Scientist: The target is the cell division protein ZapA from Poribacteria bacterium: MDKKSIKVEIYGAQYTLRASDEDEMKVRKVAQLVDRIMKEIKSRTGYDSPANLAILAALNIADQLYDSQEQFEKIARRLIDNLDRVLTTTS

The starting nanobody, numbered sequentially, is: DVQLVESGGGVVQPGGSLRLSCVASGYDVSIMSNGWYRQAPGKEREKVAHIYILDLTDYADSAKGRFTISRDESKNTVYLQMNSLRPEDTAAYYCRAFWRLLGLDYWGQGTLVTVSS

Co-folded model of the target and the binder:
């Protein structure tokens, strides 16, 4: 449990997040990604509510993840099948 | 004011390679969904590959193992590396940028790839 509080800025507001020393750079990159997405949605759509922009950002992130998951599931299934084959057939 | 400009098409022999480039302006290639599509004569335009945030990717079955989509944020450019080309890969190739749930959809003018002996 070697987590600390770090502060990030997203769309003009400050948030305190929990991260290990190893994860701090990743957490800052994630915050920057969300900030960039919210700013881009604002410029494209003209929405002015940070809450609405955050919801739209979350929806777009989820949609992209969902679209990519089909390929990820195929890869994960092949890995599981290969491991099962090795573990059950080696003797 | 989004613009997508493809380049790198040409005539190549079967088994050859090409790298297509799509230089983008007016948006950030690292946060929108980007893709390559192709249209052969007399056929409908079809997906070749998509790249999403965090370099998540999705390929059409015809492209798997031969084509690689990638991007370079510093040049705001999306690439399609095409290896082991076949005559059936002959098509006009189009770069696409989109955010589906916001109804944003942008296309380049296309670059022609011809694979023939």
């Amino acid at each position: 449990m070697d987590k600390k509080s770090i502060k990030v800025e997203i769309y003009g507001a400050q948030y305190t997040l929990r991260a290990s020393d190893e994860d701090e750079m990743k957490v800052r990159k994630v915050a920057q990604l969300v900030d960039r997405i919210m700013k881009e949605i604002k410029s494209r759509t003209g929405y002015d509510s940070p809450a609405n922009l955050a919801i739209l950002a979350a929806l777009n992130i989820a949609d992209q993840l969902y679209d990519s998951q089909e390929q990820f599931e195929k890869i994960a299934r092949r890995l599981i099948d290969n491991l099962d084959r090795v573990l059950t057939t080696t003797s | 004011d989004v613009q997508l400009v493809e380049s790198g098409g040409g005539v190549v022999q079967p088994g050859g390679s090409l790298r297509l480039s799509c230089v983008a302006s007016g948006y950030d290639v690292s946060i929108m969904s980007n893709g390559w599509y192709r249209q052969a004569p007399g056929k409908e335009r079809e997906k070749v590959a998509h790249i999403y945030i965090l370099d998540l990717t999705d390929y059409a079955d015809s492209a798997k193992g031969r084509f690689t989509i990638s991007r370079d944020e510093s040049k705001n450019t999306v690439y399609l590396q095409m290896n082991s080309l076949r005559p059936e890969d002959t098509a006009a190739y189009y770069c696409r940028a989109f955010w589906r749930l916001l109804g944003l959809d942008y296309w380049g003018q296309g670059t022609l790839v011809t694979v023939s002996s």

All structures and binding effects here come from computational prediction, not from laboratory measurement.

What does Gly26Gln/Leu101Asn do to the nanobody?

Colleague: Predicted binding is essentially unchanged, so the parent sequence stays. In CDR1, Gln26 keeps the hydrogen bond to target Arg44, which uses the backbone and needs no particular side chain. In CDR3, Asn101 still rests against target Leu59 but gives up leucine's contact with Asp63.

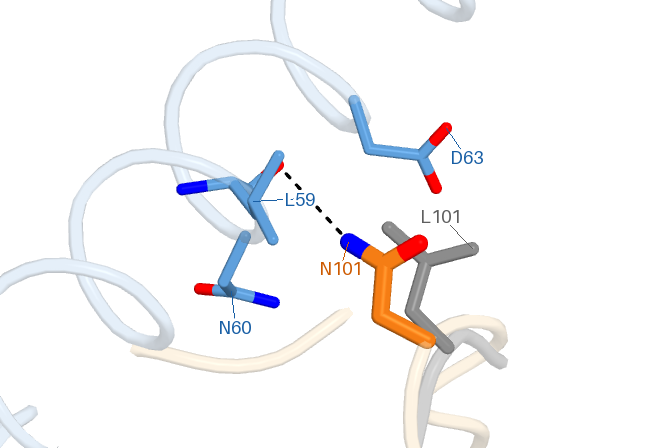
Leu101Asn beside target Leu59, Asn60 and Asp63, with the old side chain gray, the new one orange and target residues blue. Each close-up shows one of several predicted models, with close polar atoms joined by dashes; the text goes by what most predictions agree on, which may be fewer bonds.

Scientist: And Ser33His/Trp99Ala?

Colleague: The modelled interaction gets weaker. Trp99 in CDR3 covers target Ile37, Glu40, Ile41 and Asn60, whereas alanine only grazes Asn60. His33 in CDR1 gains packing against target Gln64 and a hydrogen bond to Asp67, but the lost coverage probably outweighs that.

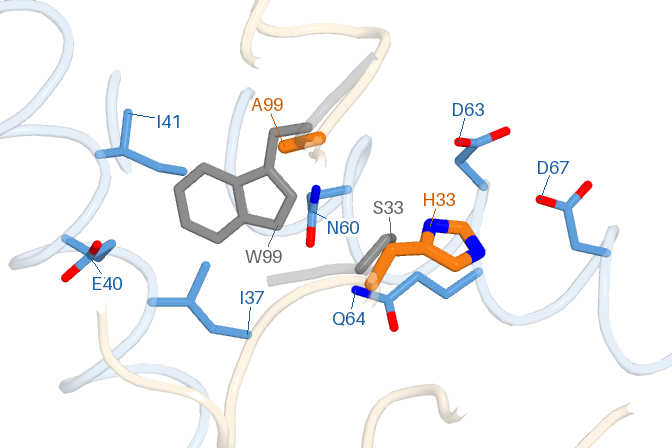
Trp99Ala and Ser33His with target Ile37, Glu40, Ile41, Asn60, Gln64 and Asp67.

Scientist: How does Ile53Thr/Trp99Lys fare?

Colleague: It is a far poorer predicted binder, with no reliable placement on the target. In the parent sequence, Ile53 of CDR2 packs against target Ile61 and Gln64. Threonine is smaller and more polar, and lysine would bring a charge toward target Ile37 and Ile41. Either could be responsible.

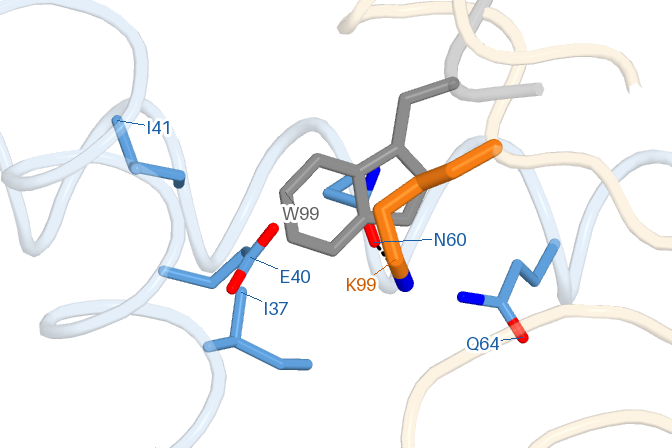
Trp99Lys with target Ile37, Glu40, Ile41, Asn60 and Gln64.

Scientist: What about Gly26Glu/Trp99His?

Colleague: The calculation disfavors it. Glu26 preserves the backbone bond to target Arg44. His99 packs against and hydrogen-bonds to target Asn60, but its smaller ring leaves Ile37, Glu40 and Ile41 behind. Binder Ile53 also loses target Ile61, so reduced hydrophobic packing is a plausible cause.

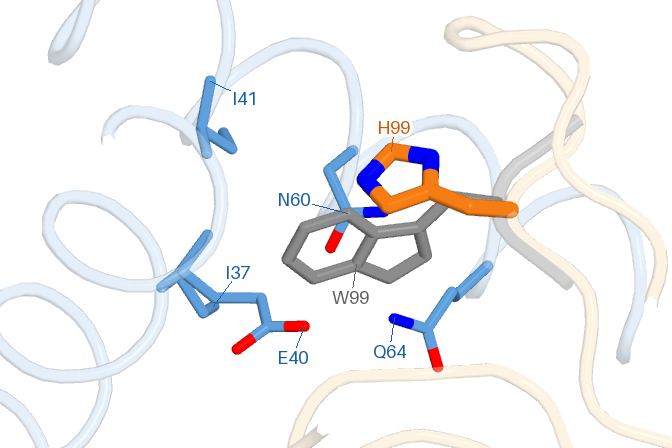
Trp99His amid target Ile37, Glu40, Ile41, Asn60 and Gln64.

Scientist: What happens with Tyr27Lys/Arg100Lys?

Colleague: The modelled interaction holds about level. Lys27 in CDR1 lies against target Arg44, which tyrosine hardly reached. Lys100 in CDR3 keeps the salt bridge to target Asp63 and adds Asp67. Meanwhile, binder Tyr106 gains a hydrogen bond to Arg44 as Gly26 loses its own.

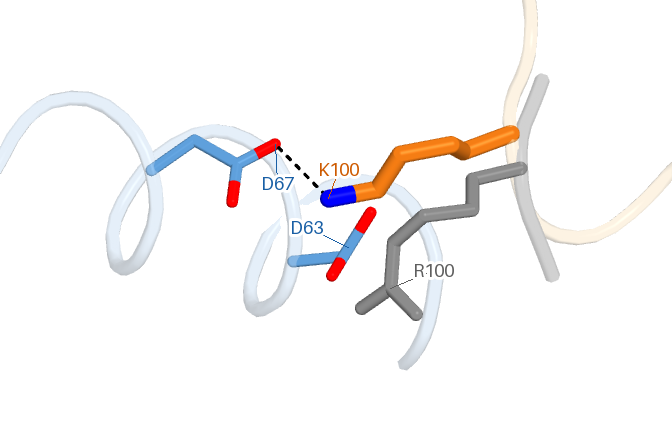
Arg100Lys near target Asp63 and Asp67.

Scientist: And Trp99Asn/Arg100Thr, both in CDR3?

Colleague: That is expected to reduce affinity. Asn99 replaces tryptophan's broad packing with a hydrogen bond to target Asn60, and uncharged Thr100 cannot form the salt bridge to Asp63. Binder Ser33 picks up a hydrogen bond to target Gln64, but Tyr52 stops packing there and Gly26 loses its bond to Arg44.

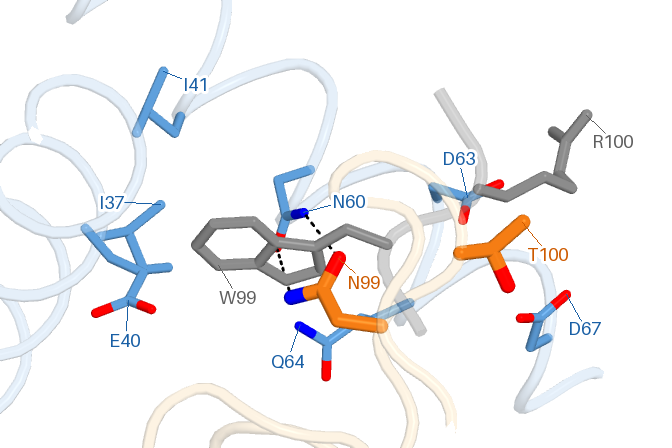
Trp99Asn and Arg100Thr with target Ile37, Glu40, Ile41, Asn60, Asp63 and Asp67.

Scientist: What comes of Tyr59Phe/Leu102Trp?

Colleague: The calculation has no real preference. Phe59 in CDR2 loses the backbone hydrogen bond to target Gln71. Trp102 in CDR3 packs against target Ile41 and Leu56 as leucine did, so this hydrophobic patch seems to accept a larger side chain.

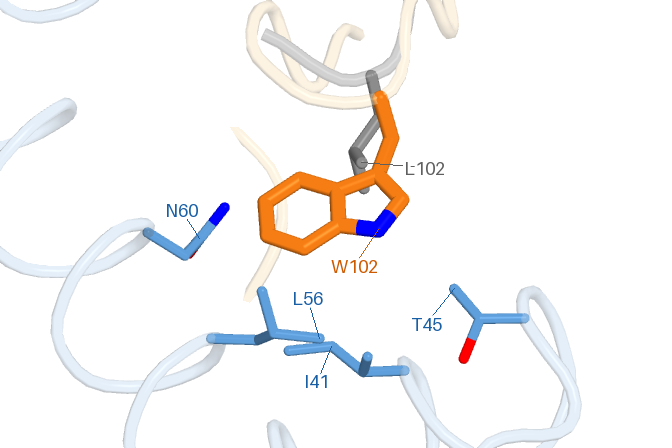
Leu102Trp with target Ile41, Thr45, Leu56 and Asn60, the old binder laid onto the new pose.

Scientist: How about Tyr52Asp/Leu54Phe in CDR2?

Colleague: It is strongly disfavored by the calculation, and its binding position becomes uncertain. Tyr52 normally lies across target Gln64, Asp67 and Ser68, and Leu54 touches target Leu33. Aspartate would remove the ring and put a negative charge near Asp67, though phenylalanine's bulk could also matter.

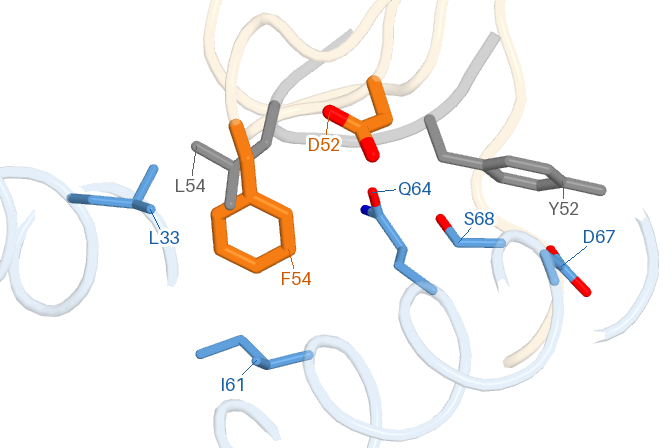
Tyr52Asp and Leu54Phe with target Leu33, Ile61, Gln64, Asp67 and Ser68.

Scientist: And Ile31Lys/Tyr52Ser?

Colleague: Predicted affinity falls sharply, and no dependable pose emerges. Ile31 in CDR1 nestles against target Arg36, Ile37 and Glu40, where lysine would put a positive charge beside an arginine and a hydrophobic residue. Serine also lacks Tyr52's broad packing surface, so the two effects cannot be separated.

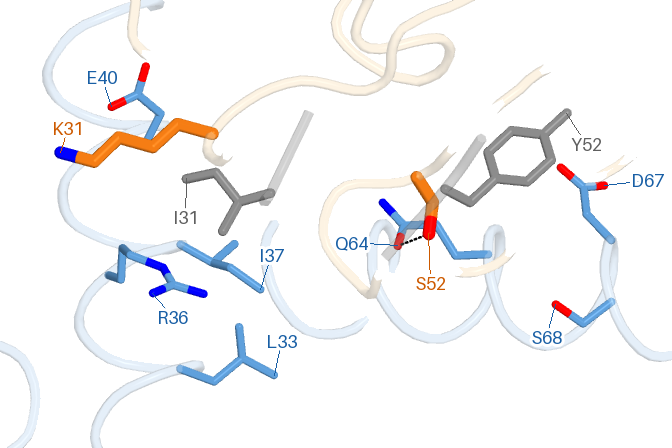
Ile31Lys and Tyr52Ser with target Arg36, Ile37, Glu40, Gln64, Asp67 and Ser68.

Scientist: What does Asp28Glu/Tyr106His do?

Colleague: It leaves expected affinity about where it was. Glu28 in CDR1 keeps the salt bridge to target Arg36, suggesting either acid can serve. His106 in CDR3 has no lasting contact, but tyrosine only brushed target Arg44.

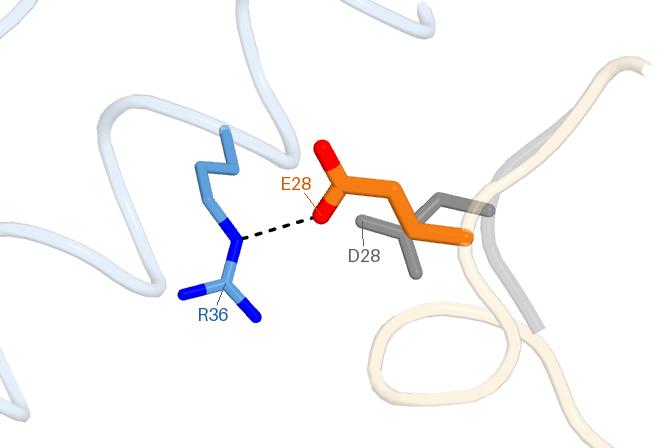
Asp28Glu beside target Arg36.

Scientist: And Arg100Lys/Leu102Phe?

Colleague: This mutant is a comparable predicted binder, so the parent sequence stands. The salt bridge from binder position 100 moves from target Asp63 to Asp67. Phe102 keeps target Ile41 and Leu56 and also reaches Thr45 and Asn60, yet the wider contact brings the mutant no evident gain.

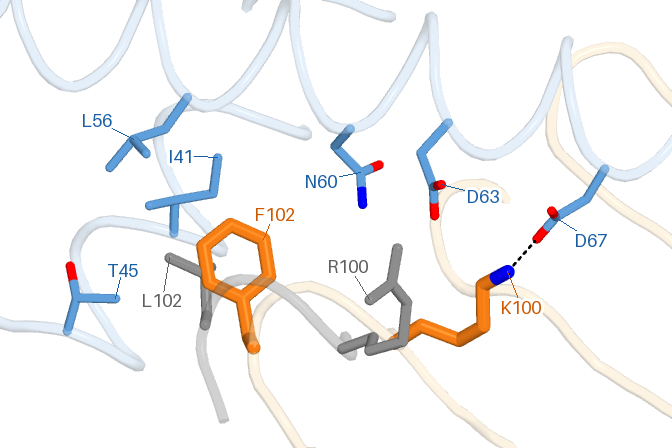
Leu102Phe and Arg100Lys with target Ile41, Thr45, Leu56, Asn60, Asp63 and Asp67.

Scientist: What about Ile31Arg/Leu56Phe?

Colleague: The modelled interaction gets much weaker, with no trustworthy arrangement of the complex. Binder Leu56 in CDR2 ordinarily rests on target Ser68, and a ring may fit poorly there. However, both mutants with a long, positive side chain at binder position 31 fare badly, suggesting it suits the site by target Arg36 and Ile37 poorly.

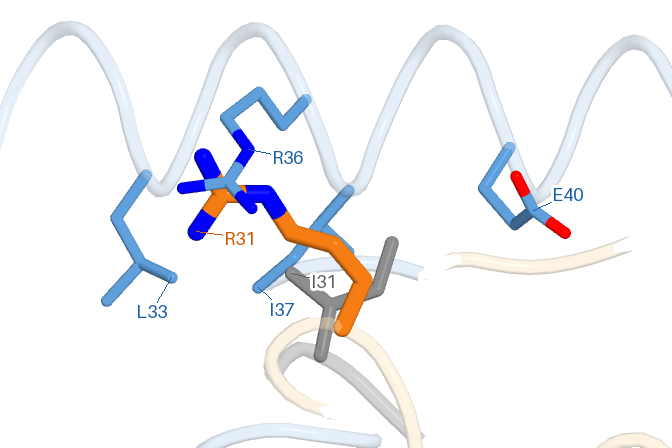
Ile31Arg with target Leu33, Arg36, Ile37 and Glu40, the mutant laid onto the parent sequence's pose.

Scientist: How does Tyr52Lys/Leu56Thr come out?

Colleague: It is a poorer predicted binder. Lys52 still packs against target Gln64 and forms a salt bridge to Asp67, but neither it nor Thr56 keeps hold of Ser68. A complementary charge apparently does not repay the packing these CDR2 residues give up.

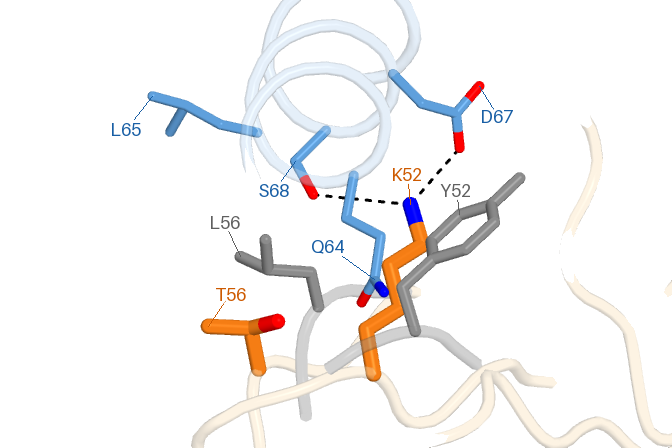
Tyr52Lys and Leu56Thr with target Gln64, Leu65, Asp67 and Ser68.

Scientist: And Arg100Phe/Tyr106Ile?

Colleague: Predicted binding hardly moves. Neither new CDR3 residue makes a persistent contact, so the salt bridge to target Asp63 and the light touch on Arg44 both disappear. That salt bridge therefore looks dispensable in this parent sequence.

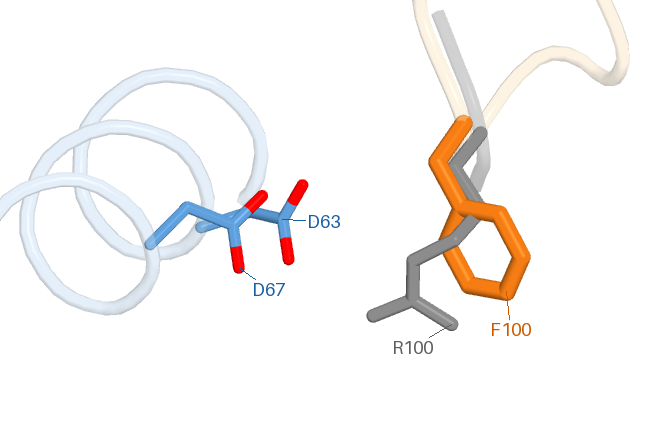
Arg100Phe near target Asp63 and Asp67.

Scientist: What is the effect of Asp58Asn/Leu101Val?

Colleague: It is expected to enhance affinity, and it becomes the parent sequence. In CDR2, Asp58 hydrogen-bonded to target Gln71, while Asn58 bonds to the backbone of Asp67. Removing a negative charge near that acidic stretch may help. The smaller Val101 retains leucine's packing against target Leu59 and Asp63. Neither mutation is tested alone.

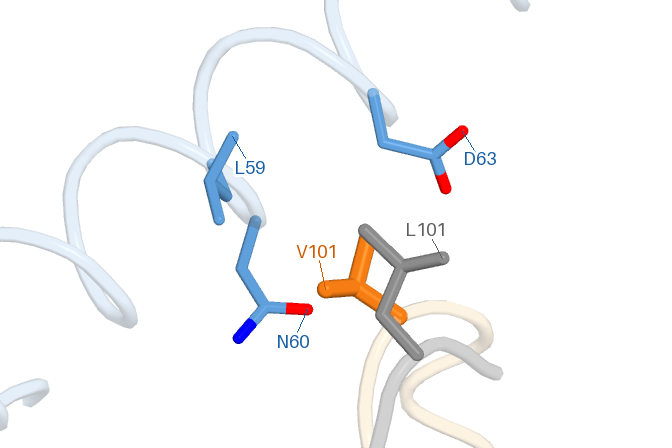
Leu101Val with target Leu59, Asn60 and Asp63.

Scientist: On that parent sequence, what does Met32Tyr/Trp99Met do?

Colleague: The modelled interaction gets stronger, and both mutations are carried forward. Met32 in CDR1 scarcely reached target Glu40, whereas Tyr32 packs against it and hydrogen-bonds to both Glu40 and Arg44. Met99 keeps only target Asn60 from tryptophan's contacts.

Scientist: Why would that differ from the other replacements of Trp99?

Colleague: Tyr32 may compensate by taking over at target Glu40, and methionine is flexible and still hydrophobic. The pairing leaves open whether Met99 helps or is merely tolerated.

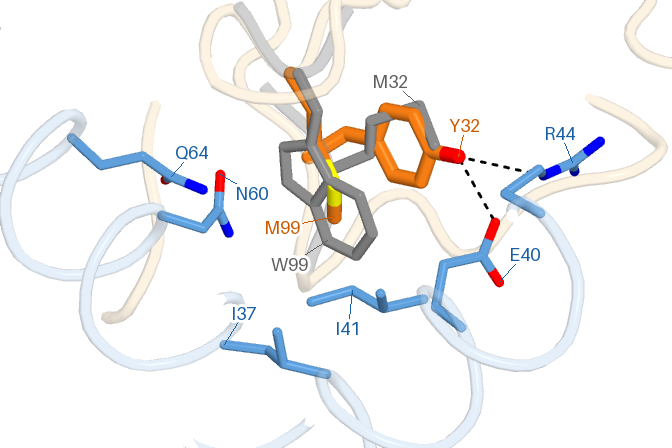
Trp99Met and Met32Tyr with target Ile37, Glu40, Ile41, Arg44, Asn60 and Gln64.

Scientist: And adding Ile31Val/Phe98Trp?

Colleague: The calculation favors it, making this the parent sequence. Val31 keeps the packing against target Arg36, Ile37 and Glu40, and its backbone now hydrogen-bonds to Asn60 as well as Gln64. Perhaps the shorter side chain lets CDR1 settle closer. Trp98 in CDR3 only skims target Asp67, as phenylalanine did, so its contacts explain little. Elsewhere, binder Leu102 gains target Thr45, while Tyr52 loses a hydrogen bond to Asp67.

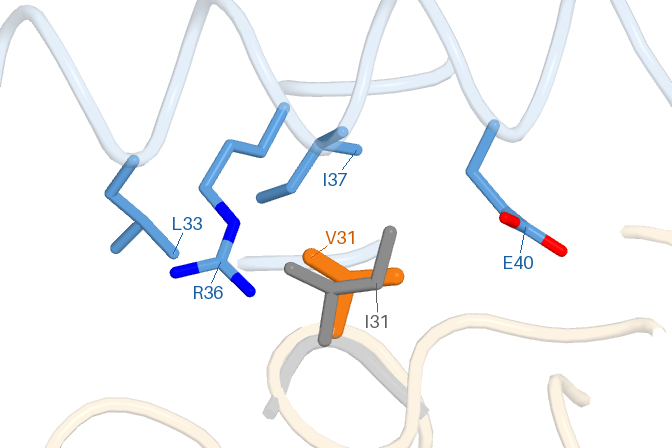
Ile31Val with target Leu33, Arg36, Ile37 and Glu40.

Scientist: What about Ser33Ala/Asn34Ser in CDR1?

Colleague: Expected affinity is much the same, so neither mutation is kept. Ala33 packs against target Gln64, which serine only grazed, and binder position 34 makes no stable contact with either side chain.

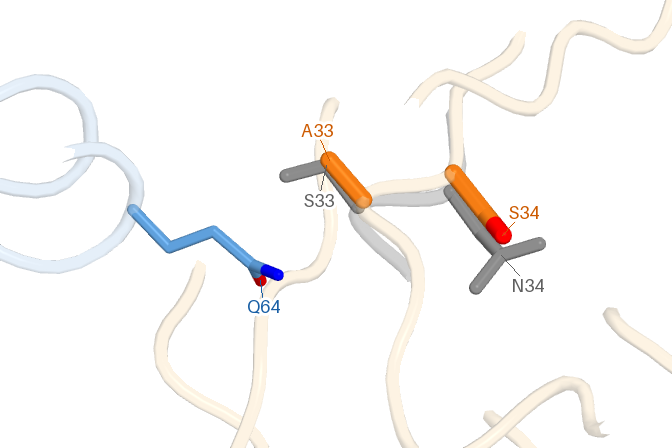
Ser33Ala and Asn34Ser near target Gln64.

Scientist: And Tyr32Ser/Arg100Gly?

Colleague: The modelled interaction weakens. Ser32 loses tyrosine's packing and hydrogen bond with target Glu40, and Gly100 forfeits arginine's salt bridges to Asp63 and Asp67. Binder Asn58 trades its bond to Asp67 for packing against Gln71, Val101 gains Asp63, and Leu102 loses Thr45. Given the earlier tolerance at position 100, losing Tyr32 may matter more, although glycine could also loosen CDR3.

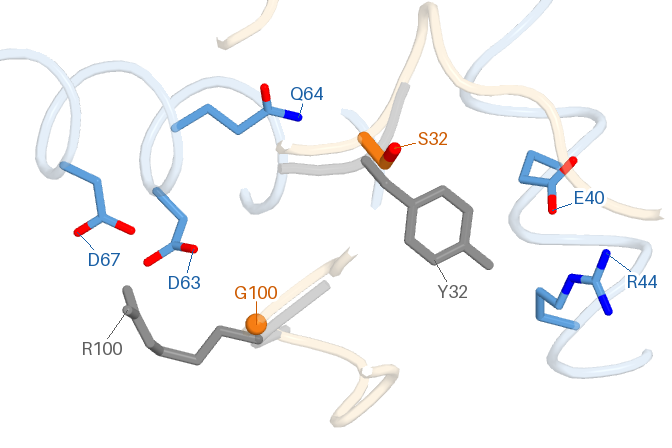
Tyr32Ser and Arg100Gly with target Glu40, Arg44, Asp63, Gln64 and Asp67.

Scientist: Which design is best overall?

Colleague: The one carrying Ile31Val/Met32Tyr/Asp58Asn/Phe98Trp/Trp99Met/Leu101Val. It is a far better predicted binder than the start, with a confidently modelled interface.

Its sequence is: DVQLVESGGGVVQPGGSLRLSCVASGYDVSVYSNGWYRQAPGKEREKVAHIYILDLTNYADSAKGRFTISRDESKNTVYLQMNSLRPEDTAAYYCRAWMRVLGLDYWGQGTLVTVSS

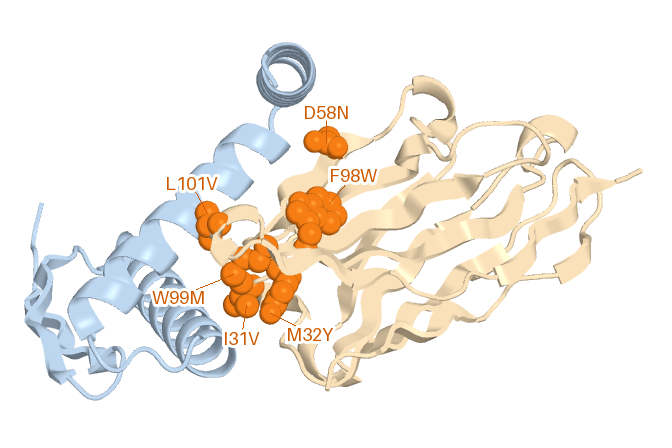
The whole final complex, with the target pale blue, the binder pale orange and side chains that differ from the start as orange spheres.

Scientist: So what does this target want from a binder?

Colleague: The predictions favor close packing along its helices, supported by polar contacts. In CDR1, that means a compact hydrophobic residue at 31 against target Arg36, Ile37 and Glu40, tyrosine at 32 for Glu40, and an acid at 28 for Arg36. In CDR2, they favor keeping Tyr52 across target Gln64, Asp67 and Ser68, with hydrophobic residues at 53, 54 and 56 covering Leu33, Ile61 and Ser68, and neutral asparagine at 58.

In CDR3, the favored choices are tryptophan at 99, or methionine alongside Tyr32, then valine at 101 against target Leu59 and leucine or an aromatic residue at 102 against Ile41 and Leu56. A positive residue at 100 pairs with target Asp63 or Asp67 but appears optional.

The things to avoid, with the caution that every mutation comes in a pair, are long positive side chains at binder position 31, small or charged replacements for Tyr52, and small or polar residues at 99. A new hydrogen bond or salt bridge is seldom predicted to make up for lost packing.